Student: What is the target, and where does the binder sit?

Tutor: It is SycN, a type III secretion chaperone from Hyphomicrobiales. The site combines helical surface with nearby loops and a bit of strand. Every structure and binding outcome here is computed, not measured.

Student: The target sequence is: MAEFAAGAQMVVDAFAASLGLPSKPARDGSYSFAFRQSGVLTLTPGSDGRALISLARKPARPDRTAELKALAAARRDPTTNRFLHAGLATDGSLVFTIGLEAGAFDVPTLDACFHQLVAVHASVA

The starting nanobody, numbered sequentially, is: QVQLVESGGALVQPGGSLRLSCAASGFTSSLQTARWYRQAPGKEREWVAGMSVKYDVESYEDSVKGRFTISRDDARNTVYLQMNSLKPEDTAVYYCNVLQGGDYWGQGTQVTVSS

Predicted starting complex, target first:
């Protein structure tokens, strides 16, 4: 079971504070931040200091067009060289995920990733 | 000097409503984040609600979702907590918290929900 190192935990704490939220890890070492409108943002520790940042949104009703657009949206961002992953959860949520290398885990990167994830959700809605 | 002052706490019956205010002074700019915490007797302080202007988000602890609403009045530099459908378990001292150039707390305002 992976967990964030102490330095990365400090980054998570600072990021959570900027969102107006407390920082409390789940049993599996991940952090989840649920918003009234924007969905659920999750930070997941990986092996070797890697991490995932994901944003899940559940539509009010099934939207097949949005689902197809989401699945087609997987691509490499040429400006950051990070891959955007797309998925559909069993509860119908659309999930976008960005993988982060250990050296990239800082507040400015999480901020940029959150904005990117919000933007991609808007583009398929 | 930076100061946060809560007000609006009162004794109300179950099912009632209250609006708490957190007036901020001494900040060099308008509030960008704000959090509400509460502490019931004999319990640890717990997060209730939060907002961020930067990300345009608001979040709530599960037991208050649908009943409580956090909001901001930029002109008054004040954060509010609208509390509806109050229950006895909402009885607590409510604190405003702002992390902006420092970690600031108000003195708290007492909310008591009792028949």
């Amino acid at each position: 079971m992976a967990e964030f190192a102490a330095g990365a935990q400090m980054v998570v704490d600072a990021f959570a504070a900027s969102l107006g939220l407390p920082s409390k890890p789940a049993r599996d070492g991940s952090y989840s931040f649920a918003f009234r409108q924007s969905g659920v943002l999750t930070l997941t520790p990986g092996s070797d200091g890697r991490a995932l940042i994901s944003l899940a949104r559940k539509p009010a009703r099934p939207d097949r067009t949005a689902e197809l657009k989401a699945l087609a949206a997987a691509r490499r961002d040429p400006t950051t060289n990070r891959f955007l992953h797309a998925g559909l959860a069993t509860d119908g949520s659309l999930v976008f995920t960005i993988g982060l290398e250990a050296g990239a885990f800082d507040v400015p990167t999480l901020d940029a990733c959150f904005h990117q994830l919000v933007a991609v959700h808007a583009s398929v809605a | 000097q930076v100061q946060l002052v809560e007000s609006g706490g009162a004794l109300v019956q179950p099912g009632g409503s209250l609006r708490l205010s957190c007036a901020a002074s001494g900040f060099t700019s308008s509030l960008q984040t704000a959090r509400w915490y509460r502490q019931a007797p004999g319990k640890e302080r717990e997060w209730v609600a939060g907002m961020s202007v930067k990300y345009d988000v608001e979040s709530y602890e599960d037991s208050v979702k649908g009943r409580f609403t956090i909001s901001r009045d930029d002109a008054r530099n004040t954060v509010y907590l609208q509390m509806n459908s109050l229950k006895p378990e909402d009885t607590a001292v409510y604190y405003c918290n702002v992390l902006q150039g420092g970690d600031y707390w108000g003195q708290g305002t007492q909310v008591t929900v009792s028949s």

Binder Gly50, in CDR2, just grazes target Gly20. Would Gly50 to Gln hurt the grip?

Tutor: Yes, predicted binding is far weaker, with no reliable pose. There is probably too little room for a long side chain.

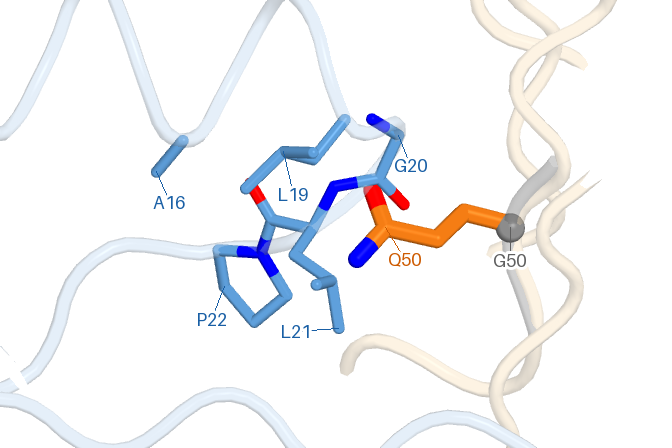
Gly50 to Gln near target Gly20 and Leu21, with old side chains gray, new ones orange and target residues blue. Throughout, dashed lines are the polar contacts of just the one model drawn; the text goes by what most predictions agree on, which may be fewer bonds.

Student: Next come Arg35 to Tyr, Tyr55 to His and Ser59 to Asp. Arg35, in CDR1, touches target Gly20 and hydrogen-bonds to Leu21's backbone. In CDR2, Tyr55 contacts target Phe15, Ser18, Leu19, Asp111, Phe114 and His115, while Ser59 hydrogen-bonds to target Ala34's backbone. How does binding shift?

Tutor: It is predicted to shift sharply downward, leaving no convincing complex. Both backbone bonds may be lost, but no single edit can be blamed.

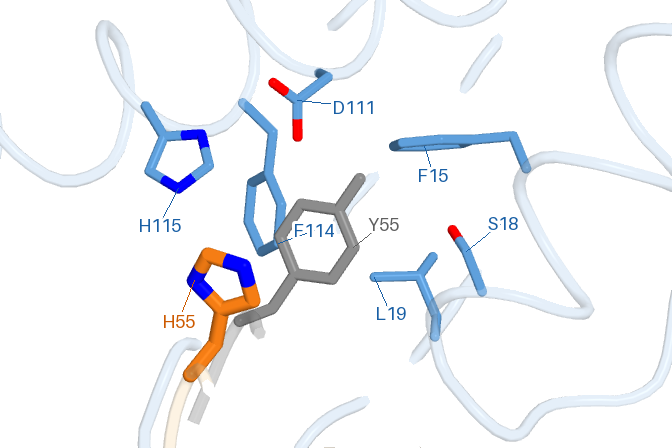
Tyr55 to His, overlaid on the template's pose near target Asp111, Phe114 and His115.

Student: Take Thr33 to Ser, Arg35 to Lys and Lys54 to Leu. Thr33 rests on target Ser18, and Lys54 forms a salt bridge with target Asp111. Stronger or weaker than the template, our best design so far?

Tutor: Much weaker in the prediction, with placement uncertain. Leucine cannot form that salt bridge, though the other edits may matter too.

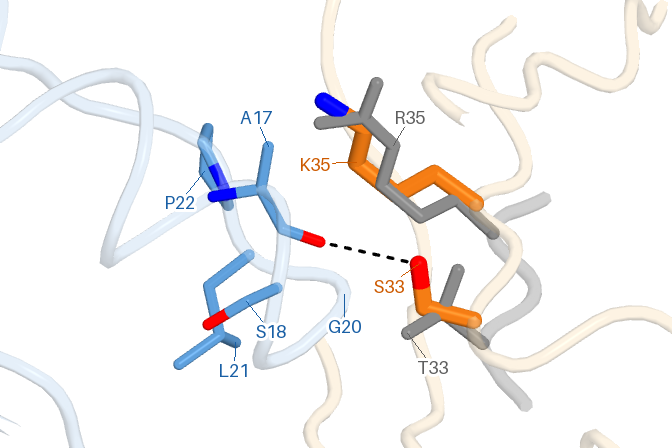
Arg35 to Lys and Thr33 to Ser near target Ser18, Gly20 and Leu21.

Student: Evaluate Gly50 to Asp, Tyr55 to Val and Glu58 to Phe. Glu58 holds target Arg36 through a salt bridge and a backbone hydrogen bond.

Tutor: Predicted affinity decreases greatly, and no dependable pose emerges. Crowding at 50, a smaller side chain at 55 and the lost charge at 58 are all candidates.

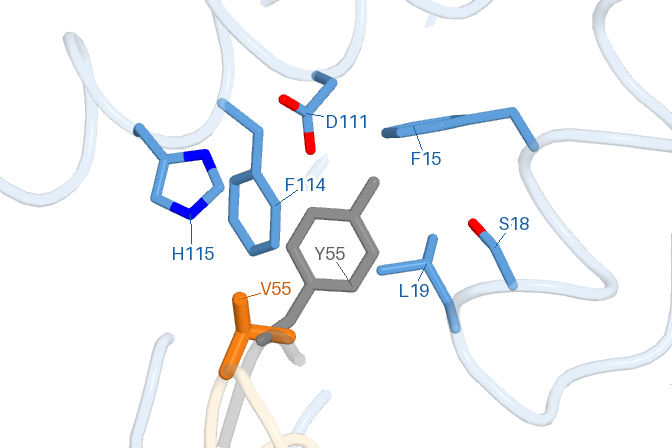
Tyr55 to Val, overlaid near target Leu19, Asp111 and Phe114.

Student: Your verdict on the binder's Ala34 to Thr, Arg35 to Glu and Ser59 to Phe? That alanine only brushes target Gly20.

Tutor: A major hindrance, computationally, with no trustworthy pose. Glutamate and phenylalanine lack the hydrogen-bond donors they replace, which may contribute.

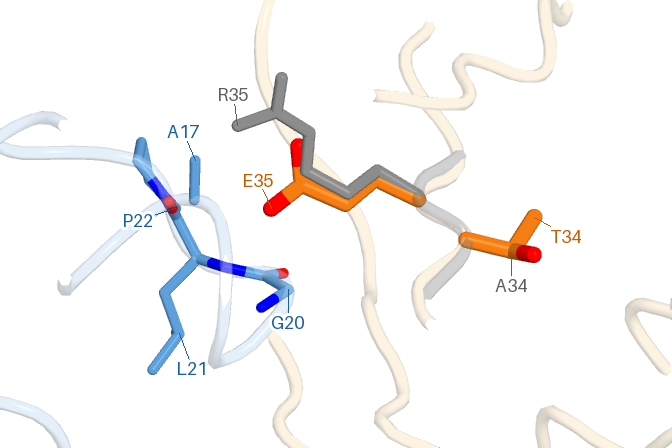
Arg35 to Glu and Ala34 to Thr, overlaid near target Gly20 and Leu21.

Student: Would Thr33 to Asn, Arg35 to Gln and Asp56 to Gly hurt? The first two face the target's Ser18 to Leu21 stretch; Asp56 has no consistent contact.

Tutor: Yes, modelled binding weakens severely and the mutant finds no settled position. Glutamine may lack arginine's reach, but the edit isn't isolated.

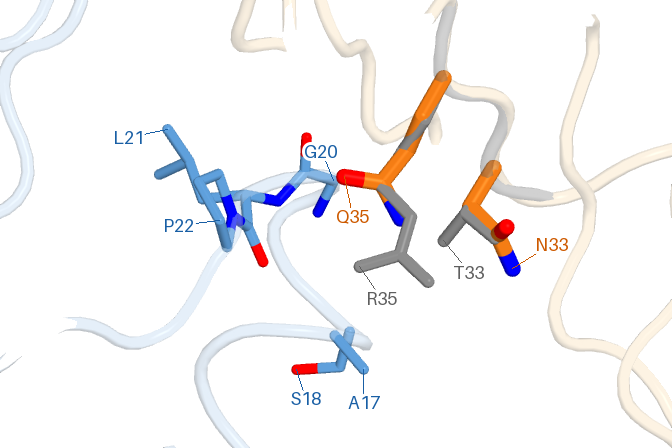
Arg35 to Gln and Thr33 to Asn, overlaid near target Ser18 and Leu21.

Student: How does binding shift with Tyr55 to Leu alone? Besides its packing, the tyrosine hydrogen-bonds to target Asp111.

Tutor: Steeply downward, by prediction, with no reliable pose. Leucine offers neither a flat ring nor a polar group, so hydrophobic bulk alone seems insufficient.

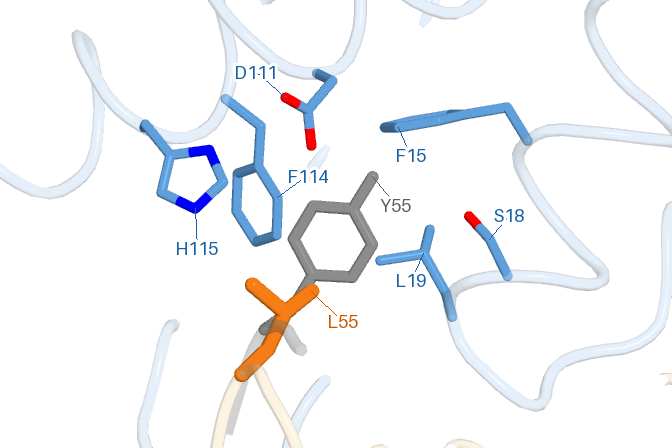
Tyr55 to Leu, overlaid near target Asp111, Phe114 and His115.

Student: Thr33 to Arg, Arg35 to Gly and Tyr55 to Thr alter the contacts with target Ser18, Leu21 and Asp111. Stronger or weaker?

Tutor: A far weaker predicted binder, without a clear pose. Removing two large contacting side chains probably costs much, and the new arginine may crowd the helix.

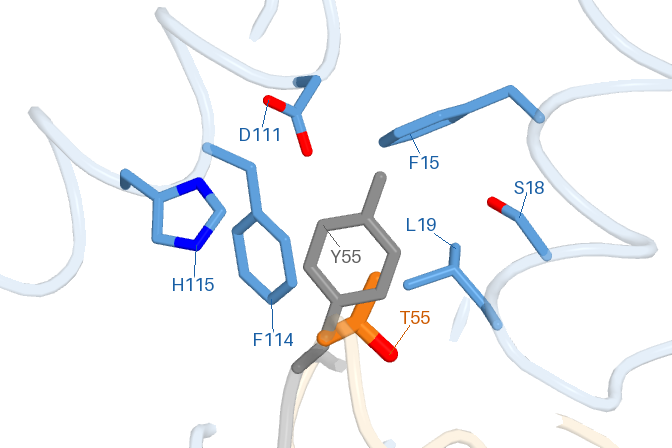
Tyr55 to Thr, overlaid near target Leu19, Asp111 and Phe114.

Student: Evaluate Asp56 to Asn with Glu58 to Val. Of the old residues, only Glu58 has a steady partner, target Arg36.

Tutor: Predicted affinity increases, so this mutant becomes the template. Asn56 makes no steady contact, Val58 only skims Arg36, and binder Val57 gains contact with target Leu21. With a salt bridge lost, the contacts don't readily explain the gain.

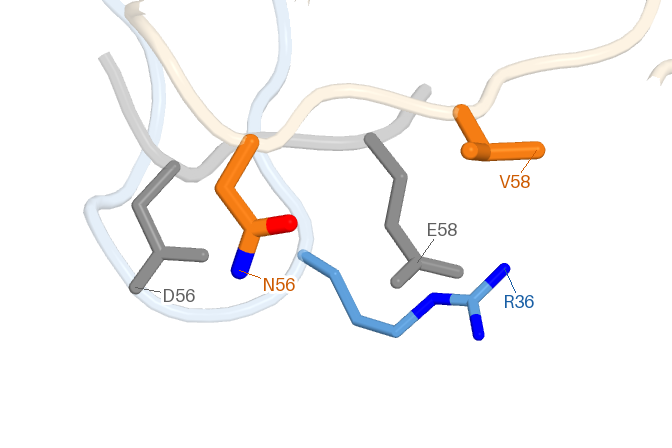
Glu58 to Val and Asp56 to Asn near target Arg36.

Student: Your verdict on Thr33 to Val, Ser52 to Ala and Val58 to Asp? Thr33 meets target Ser18, Val58 skims Arg36, and Ser52, in CDR2, touches Leu19 and hydrogen-bonds to Ser18's backbone.

Tutor: A large predicted help, and all three edits carry forward. Val33 and Ala52 keep the packing without hydroxyls, while Asp58 restores the salt bridge and backbone bond to Arg36. Binder Val57 reaches target Phe114, and Ser59 regains target Leu21 and Ala34, although Arg35 lets go of Ala17 and Leu21. Nonpolar packing and restored charge pairing may both help; their shares are unknown.

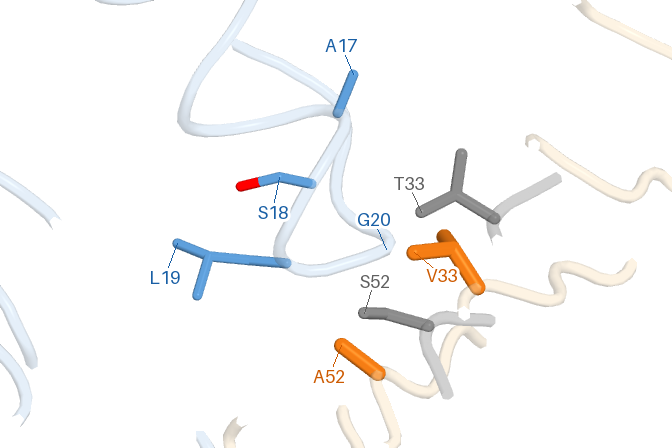
Ser52 to Ala and Thr33 to Val near target Ser18 and Leu19.

Student: Asn56 now lightly touches target Ser38. Would Asn56 to Glu hurt?

Tutor: No, predicted binding holds about steady, and the template stays. Glutamate touches Ser38 just as lightly, probably too peripheral to matter.

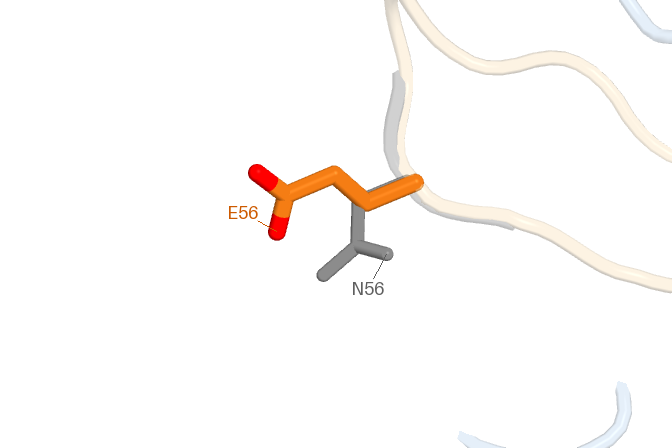
Asn56 to Glu, with no target residue close enough to be drawn.

Student: How does binding shift with Tyr55 to Gly and Asp58 to Glu? They currently bond to target Asp111 and Arg36, respectively.

Tutor: Far downward in the model, with no credible pose. Glutamate paired with Arg36 in the starting design, so losing the ring is the likelier cause.

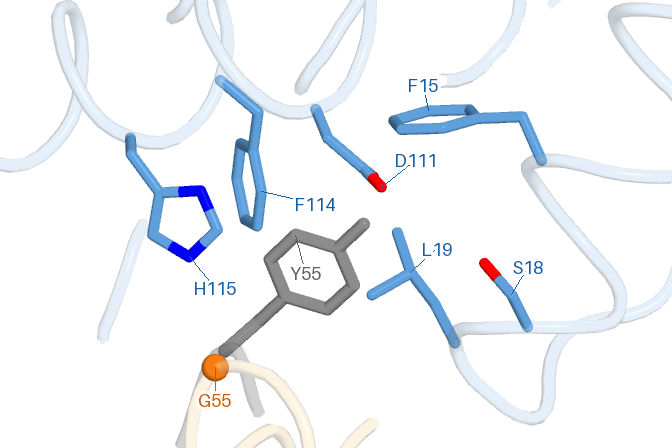
Tyr55 to Gly near target Asp111, Phe114 and His115.

Student: Now Tyr55 to His alone, where tyrosine contacts target Ser18, Leu19, Asp111, Phe114 and His115. Stronger or weaker?

Tutor: A stronger predicted binder, and the new template. Histidine keeps the Asp111 hydrogen bond and the contacts with Phe114 and His115. Binder Lys54 now lies against Ser18 and Leu19, hydrogen-bonding to Ser18, perhaps because the smaller ring makes room. The earlier mutant containing His55 may have suffered from its other edits or its different template.

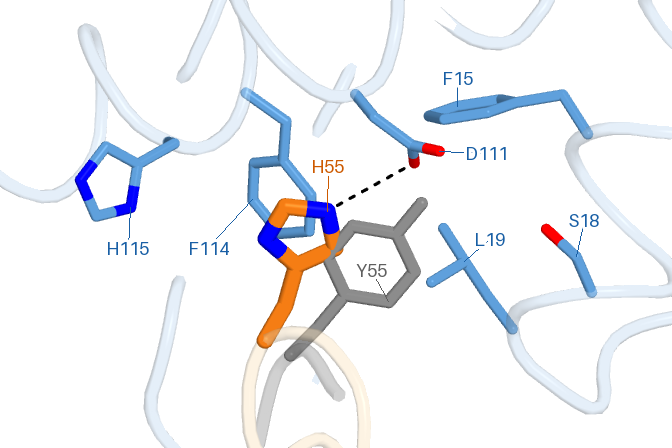
Tyr55 to His near target Ser18, Leu19, Asp111 and Phe114.

Student: Ala52 sits against target Leu19. Evaluate Ala52 to Arg.

Tutor: Predicted affinity decreases. Arginine keeps Leu19 and adds a salt bridge to Asp111, and binder His55 gains a hydrogen bond to target His115. But Lys54 loses Ser18 and Leu19, so arginine seems to displace a useful neighbor.

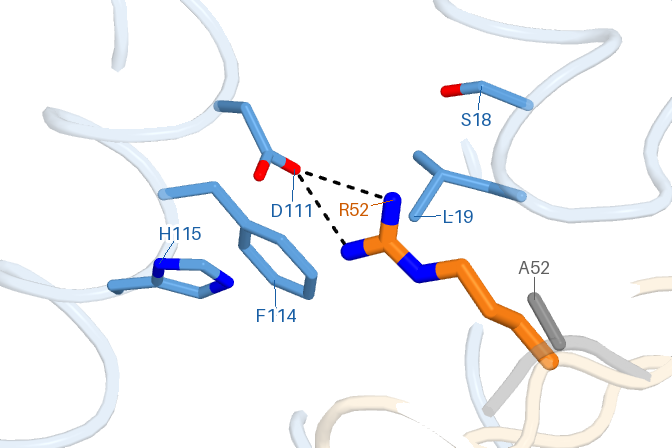
Ala52 to Arg near target Leu19 and Asp111.

Student: Ser59 touches target Leu21 and hydrogen-bonds to target Ala34's backbone. Your verdict on Ser59 to Thr?

Tutor: A predicted hindrance. Threonine touches Leu21 and Phe35 but loses the hydrogen bond, perhaps because its methyl group turns the hydroxyl away.

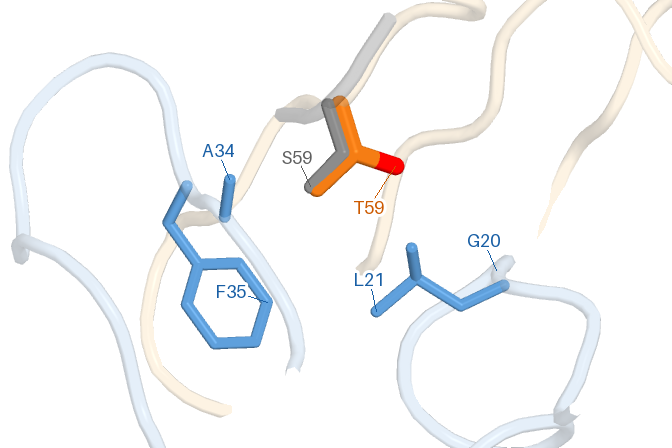
Ser59 to Thr near target Leu21, Ala34 and Phe35.

Student: Val33 rests on target Ser18. Would Val33 to Asp hurt?

Tutor: Yes, predicted binding weakens drastically, with no dependable pose. Burying an unpaired charge against the helix is probably costly.

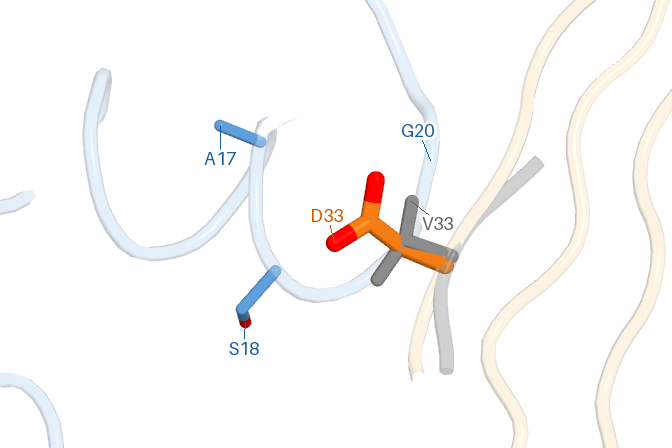
Val33 to Asp near target Ala17, Ser18 and Gly20.

Student: Which design is best overall?

Tutor: The template with Val33, Ala52, His55, Asn56 and Asp58. It has a confidently modelled interface and far better predicted binding than the start: QVQLVESGGALVQPGGSLRLSCAASGFTSSLQVARWYRQAPGKEREWVAGMAVKHNVDSYEDSVKGRFTISRDDARNTVYLQMNSLKPEDTAVYYCNVLQGGDYWGQGTQVTVSS

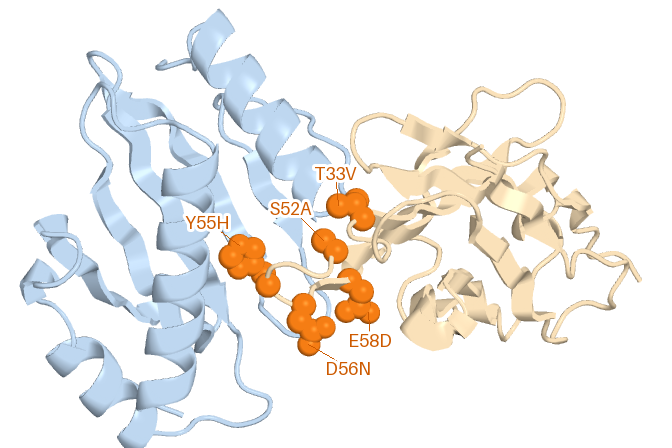
The final complex, target pale blue and binder pale orange, with side chains that differ from the start as orange spheres.

Student: What does this target want from a binder?

Tutor: The predictions favor an interface carried mostly by CDR2. At binder position 55 they favor a ring that can hydrogen-bond to target Asp111, histidine over tyrosine, with Lys54 pairing with the same aspartate. Ser59 bonds to the target's backbone, and Val57 covers target Leu19, Phe35 and Phe114. The best design has small nonpolar residues at 33 and 52 and aspartate at 58 facing target Arg36, though these arrived together. Framework Trp47 and Tyr60 add contacts but are untested, and position 56 looks tolerant.

The predictions argue against enlarging Gly50, a negative charge at 33, arginine at 52, threonine at 59 and losing the ring at 55. Keeping Arg35 is prudent, although it is only ever replaced alongside other edits.